User: The target is a helix-turn-helix domain-containing protein from Burkholderia multivorans.

Target sequence: MTDPNHDIVPTLRMFDGVMTGLAADEIERLRKRVAELEADAEAEARLTDEPSLTNPLTPYGMLVRALRIVSGTTLMDMAKALLTTPAKLSAMEFGRAPVTPEFAFDVAAYFDALGVPCTESALRAAARAQGGEKS

Starting minibinder: SDDEEEEAFWRAFLFAVALAFLRKRAARSGGLSPEEAREIAERLANRPDVLRRFREQFQASGVANDPRKMLEFLRDFLEDAIAEDQ

Modelled complex:
Amino acid sequence: MTDPNHDIVPTLRMFDGVMTGLAADEIERLRKRVAELEADAEAEARLTDEPSLTNPLTPYGMLVRALRIVSGTTLMDMAKALLTTPAKLSAMEFGRAPVTPEFAFDVAAYFDALGVPCTESALRAAARAQGGEKS
Amino acid sequence: SDDEEEEAFWRAFLFAVALAFLRKRAARSGGLSPEEAREIAERLANRPDVLRRFREQFQASGVANDPRKMLEFLRDFLEDAIAEDQ
């Protein structure tokens, strides 16, 4: 619970044009972004199911949530962009609805527009690995 | 096979999140080209030791169930893996 000093030391060791004030500003910005993402995720969770041991995310759900977090976007914004609803996206993430290759392409295009390219292969692999296909 | 597909999933997963992380970091600092980001992400995802650590730590930590833990895990893991790649 006490590790804030490690975050600062590597930044302050950076040579050269990085003054202590500039490094501190960057750390504060990152901390603010983490807090904003946490608040968005909490609001998102209240709108959709919470993952748990009895209702776990699928591999697809894990990947898409990781991508949203890294991209700084939300379930609501993604639903708007893909012309669908948060409930339908959530259903796919928990394996209650299928993820088609066509939809995986649309999701990859969405993340590409956010500056996160090359995700279609991962999204399709995740849909296959979730194990919804038992013969 | 299922083992081959699961391995492909984790490799693609690691590649995608590493690339996303590097692209966003490069956009803020301007020090890394898109091509360099892709090359680093490919190297990380193709190292069996890095891939195994990613999978094991991701699954063991329960981060999929907690967005804050997910963000912290991804940041910490990728920063360490990129530093090792130097």

Every structure and binding outcome here is computed rather than measured.

The first round is R75F, at a binder arginine in helix 4 with no steady target contact. What happens?

Expert: It is predicted to strengthen binding and becomes the current lead. Phe75 rests against the target's Leu30, so the gain probably comes from covering a nonpolar side chain.

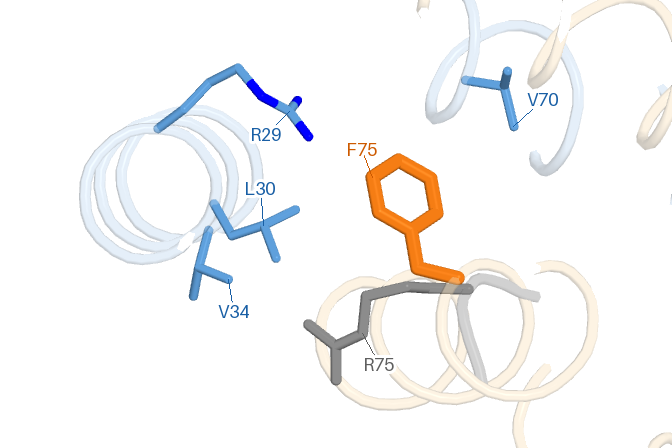
R75F, with the old side chain gray, the new one orange, and target Arg29, Leu30, Val34 and Val70 blue. Dashes in these pictures mark polar contacts in a single prediction; the text follows the consensus of the predictions, so the two can differ.

User: What about F13L in helix 1, where Phe13 touches target Met62, Leu63 and Ala66?

Expert: It is predicted to weaken binding greatly and is dropped. Leu13 keeps only Leu63, and the binder shifts, rearranging contacts elsewhere. Leucine is also hydrophobic, but seems too small to span this patch.

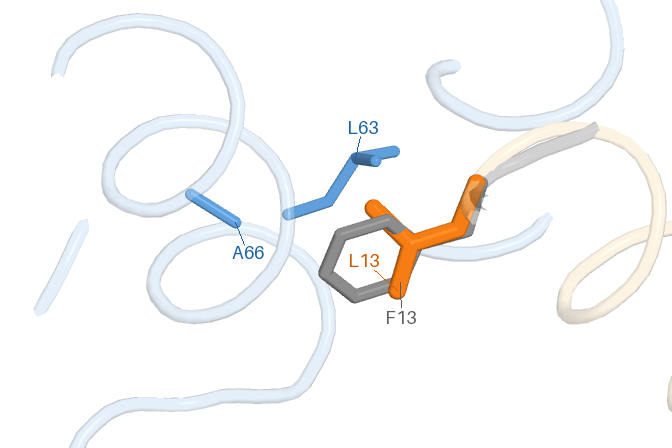
F13L by target Leu63 and Ala66, with the old binder overlaid on the new pose.

User: And R68E? In the current lead, this helix 4 arginine lies against target Val34.

Expert: It comes out far behind in the prediction, so Arg68 stays. Glu68 finds no stable partner. Arg68 forms a salt bridge with target Glu38 in the starting design, which suggests that reversing the charge adds repulsion to the lost packing.

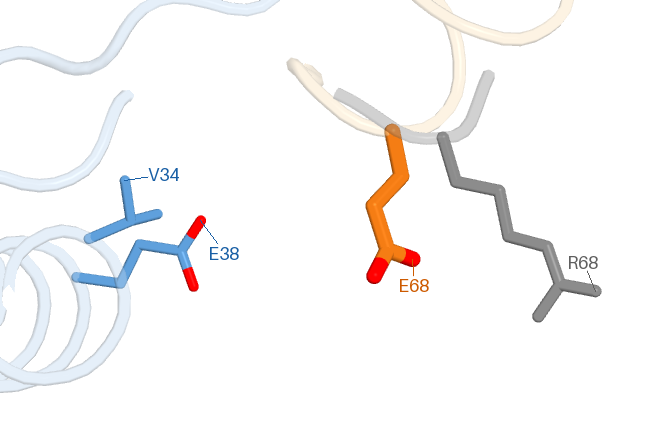
R68E with target Val34 and Glu38.

User: How do E5L in helix 1, Q59E in helix 3 and V63A in a loop fare together? None of the original residues consistently touches the target.

Expert: They are predicted to be advantageous, and all three join the current lead. Leu5 grazes target Arg128 and Ala129, while the other two still lack steady contacts. The binder shifts, bringing its Phe9 onto target Ala129 and its Lys24 onto target Val116, while Phe75 leaves Leu30. These contacts do not single out a cause.

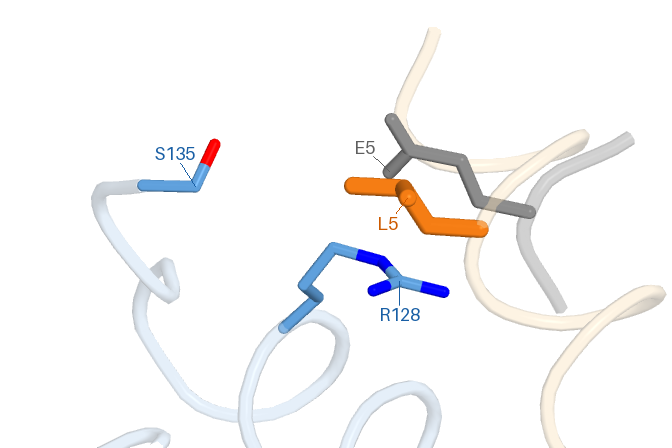
E5L with target Arg128 and Ser135.

User: What about F9L with F75I? Phe9, in helix 1, contacts target Pro59, Met62, Ala126 and Ala129, while Phe75 now only brushes target Ile69 and Val70.

Expert: The pair is predicted to destabilize the complex severely and is discarded. Leu9 sits on target Ala125 and Ala126, away from Pro59 and Met62, and Ile75 reaches target Leu30. Losing the broad ring at position 9 is a plausible cause, though either mutation could contribute.

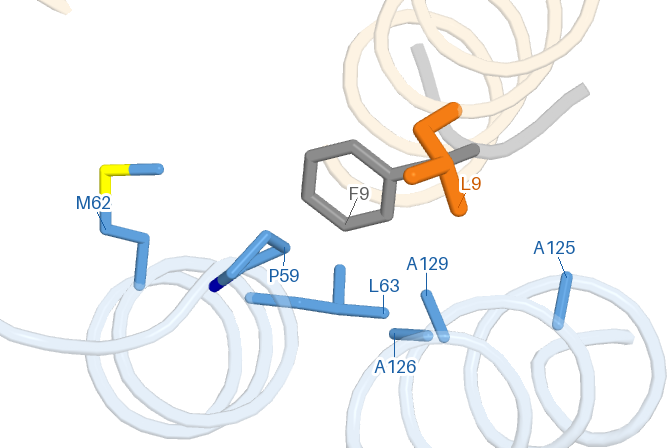
F9L among target Pro59, Met62, Leu63, Ala125, Ala126 and Ala129.

User: Ala20 in helix 1 nestles against target Val70 and Val116. What does A20F do?

Expert: It is predicted to diminish binding sharply, so alanine stays. Phe20 touches both valines and target Gly115, but the binder moves, and its Phe9 and Arg23 lose contacts. The ring probably needs more room than this site offers.

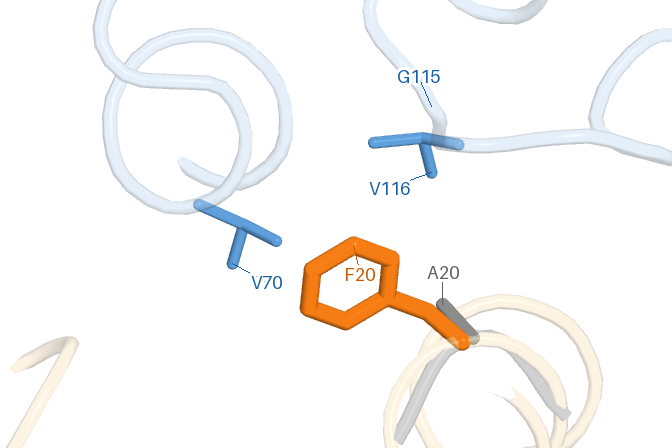
A20F by target Val70, Gly115 and Val116, with the old binder overlaid on the new pose.

User: And A16L with L71R? Ala16 in helix 1 lightly touches target Leu63, Leu67 and Ala122, and Leu71 in helix 4 meets target Leu37 and Ile69.

Expert: The pair is predicted to boost binding, giving a new current lead. Leu16 packs against target Leu63 and Thr119, and Arg71 keeps Ile69. The pose adjusts, shedding some contacts while binder Trp10, Val17 and Phe21 gain target Met62, Ala66 and Val70, respectively. Helix 1 may be better seated, but neither mutation can take sole credit.

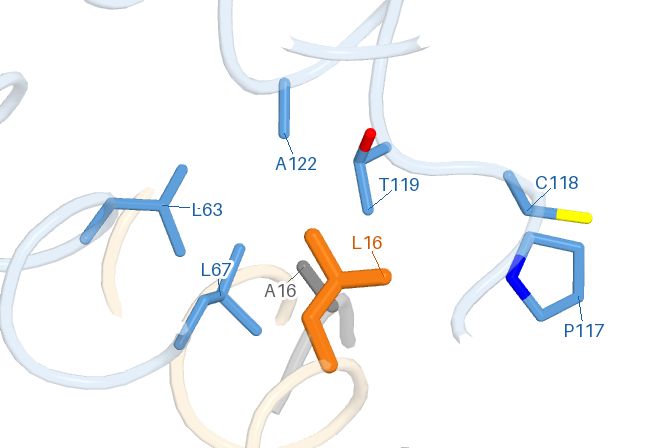
A16L among target Leu63, Leu67, Pro117, Cys118, Thr119 and Ala122.

User: What happens with F9I and F75L? Phe9 now covers target Pro59 and Met62, and Phe75 still skims Ile69 and Val70.

Expert: This variant comes out far behind in the prediction and is set aside. Neither new side chain holds a target contact, the pose changes, and binder Phe21 loses Val70. The smaller side chains may lack the necessary reach.

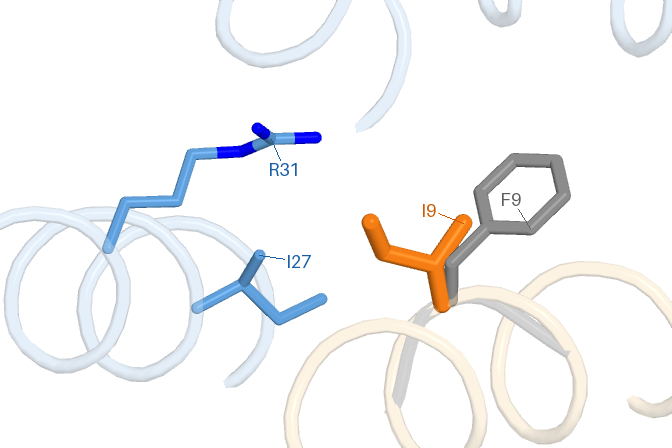
F9I with target Ile27 and Arg31, the old binder overlaid on the new pose.

User: How about A12I and L19F in helix 1, plus M70A in helix 4? On the target, Ala12 grazes Ala122, Leu19 meets Pro117, and Met70 lies across Arg65, Ala66 and Ile69.

Expert: Together they are predicted to be very damaging, and none is kept. Ile12 and Phe19 retain the same partners, whereas Ala70 only skims Arg65 and Ile69. Removing methionine's long nonpolar chain is the likeliest cause, although it is not tested alone.

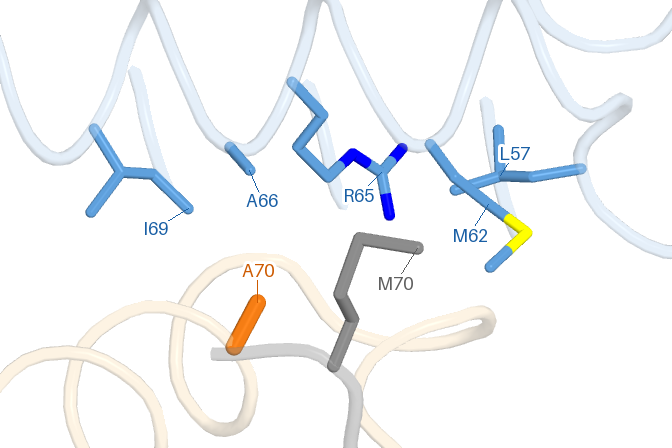
M70A among target Leu57, Met62, Arg65, Ala66 and Ile69.

User: What if F9I is paired with F75M, again replacing the rings on target Pro59 and Met62 and near Ile69 and Val70?

Expert: Binding is predicted to weaken greatly, so the current lead stands. Met75 preserves the light contacts, but Ile9 has no steady partner, and binder Trp10 loses Met62. That points toward position 9 without proving it.

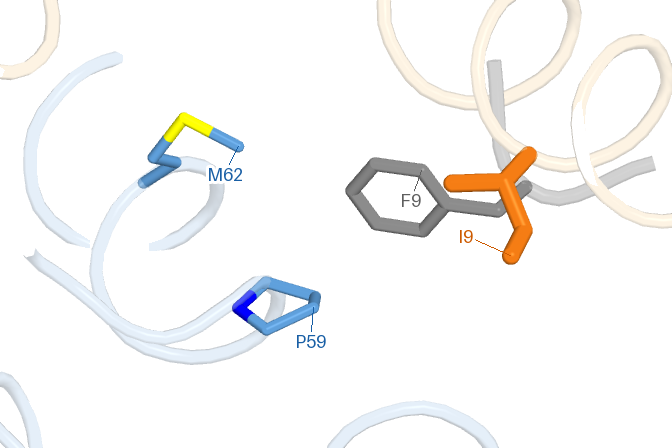
F9I with target Pro59 and Met62.

User: What about F9N, R23D and L74K?

Expert: Phe9 rests on target Pro59 and Met62. Arg23, in helix 1, touches target Pro117 and hydrogen-bonds to the Gly115 backbone, and Leu74, in helix 4, covers target Ala66 and Val70. The trio is predicted to destabilize the complex severely and is rejected. No reliable pose emerges, so the new contacts are unknown. Placing polar or charged groups against largely nonpolar surfaces is probably costly.

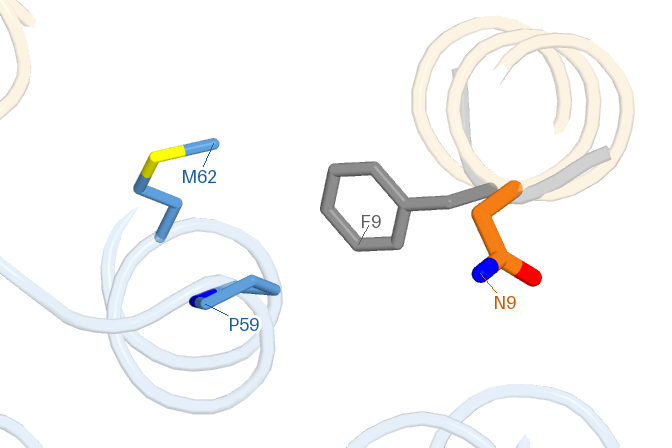
F9N by target Pro59 and Met62, with the variant overlaid on the earlier design's pose.

User: And R23Y with K24Q? Arg23 engages target Gly115 and Pro117, while its neighbor Lys24 touches target Ser71 and hydrogen-bonds to its backbone.

Expert: The pair comes out behind in the prediction and is not kept. Tyr23 still meets Pro117 and Gln24 still meets Ser71, but both hydrogen bonds disappear, and binder Leu19 leaves Pro117. The fit against these target loops may be looser.

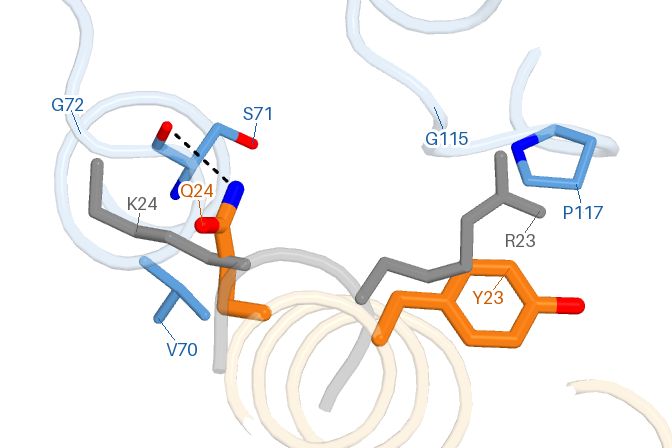
K24Q and R23Y with target Val70, Ser71, Gly72, Gly115 and Pro117.

User: How do F9H, F13P and F58Q fare? All three rings, including Phe58 in helix 3, touch target Met62. Phe9 also covers Pro59, and Phe13 covers Leu63 and Ala66.

Expert: They are predicted to diminish binding greatly, so the phenylalanines remain. His9 has no lasting contact and Pro13 scarcely reaches Leu63, though Gln58 keeps Met62. Binder Trp10, Leu16 and Val17 each lose a partner, with some new contacts appearing as well. Besides removing a ring, proline may distort helix 1, since it cannot donate a backbone hydrogen bond.

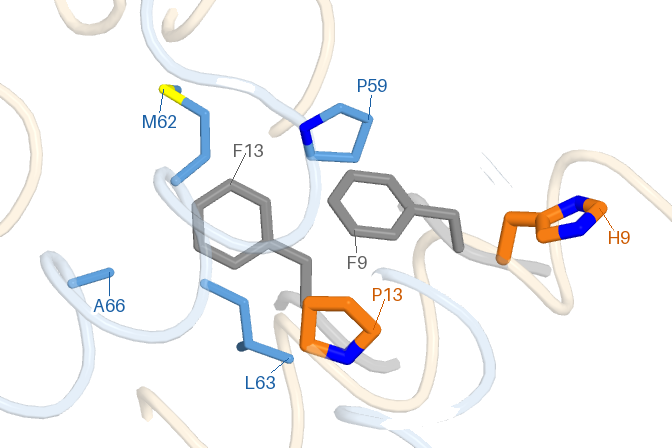
F13P and F9H with target Pro59, Met62, Leu63 and Ala66.

User: What does R23F do alone, replacing the arginine at target Gly115 and Pro117?

Expert: It is predicted to weaken binding, and Arg23 stays. Phe23 keeps Pro117 but cannot hydrogen-bond to Gly115. Binder Leu19 again loses Pro117, and Lys24 loses its bond to target Ser71. As with tyrosine, a ring here seems to disturb its neighbors.

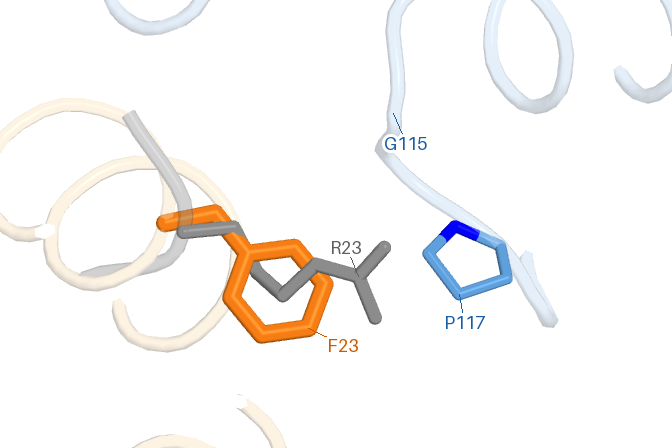
R23F with target Gly115 and Pro117.

User: And F9L with A64L? Phe9 sits on target Pro59 and Met62, and Ala64, in a binder loop, also touches Met62.

Expert: The combination is predicted to be damaging and is dropped. Leu9 again moves to target Ala125 and Ala126, while Leu64 keeps Met62 and adds target Leu57. The added packing may be too little to replace the ring.

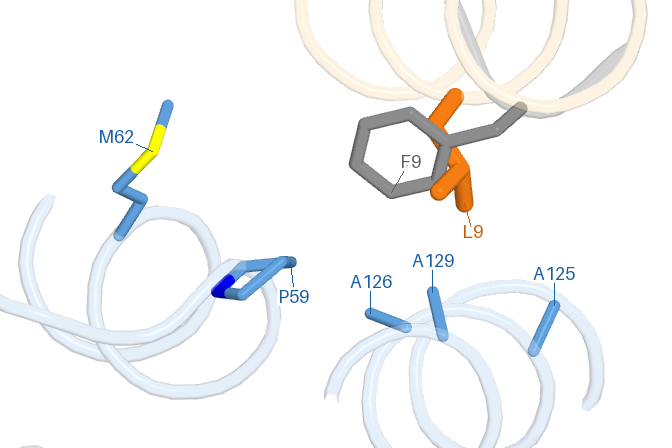
F9L among target Pro59, Met62, Ala125, Ala126 and Ala129.

User: What about L16N with K24N? Leu16 contacts target Leu63 and Thr119, and Lys24 hydrogen-bonds to target Ser71.

Expert: The pair is predicted to be tolerated, with essentially no change, so the current lead stays. Asn16 keeps Thr119, and Asn24 only brushes target Val70 and Ser71. Binder Arg23 loses its bond to Gly115, while Leu19 gains target Cys118. Apparently neither hydrogen bond is essential, nor is leucine at position 16, though the effects could offset one another.

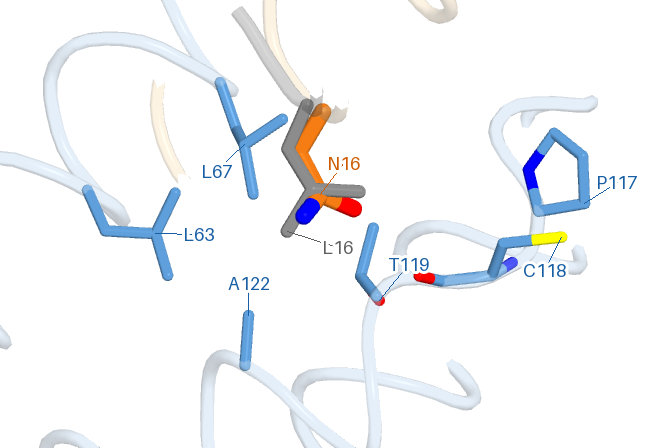
L16N among target Leu63, Leu67, Pro117, Cys118, Thr119 and Ala122.

User: Which design is best overall?

Expert: The one carrying E5L, A16L, Q59E, V63A, L71R and R75F, which comes out far ahead of the start in the prediction and has a confidently modelled interface.

Final sequence: SDDELEEAFWRAFLFLVALAFLRKRAARSGGLSPEEAREIAERLANRPDVLRRFREQFEASGAANDPRKMREFLFDFLEDAIAEDQ

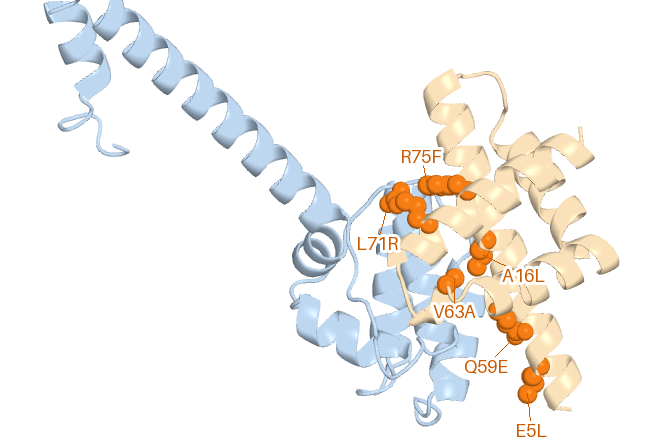
The final complex, with the target pale blue, the binder pale orange, and side chains that differ from the start as orange spheres.

User: What does this target want from a binder?

Expert: The predictions favor nonpolar coverage of the target helix running from Pro59 to Ser71. In binder helix 1, they favor large rings at Phe13 and probably Phe9, whose replacements all fall behind but always accompany other mutations. Trp10, Leu16, Val17 and Phe21 extend that surface, Phe58 and Ala64 help surround target Met62, and Met70 and Leu74 supply hydrophobic packing from helix 4.

Beside the target's Gly115 to Pro117 loop, the predictions favor a small Ala20, and arginine over a ring at binder position 23, with Leu19 against Pro117. Positions 16 and 24 accept asparagine together. Phe75 is predicted to help when introduced, although it ends up at the edge of the interface.

The predictions argue against shrinking Phe13, crowding position 20 or making position 68 acidic. Less directly, they also disfavor trimming Met70, putting proline in helix 1 and placing charges on the hydrophobic face.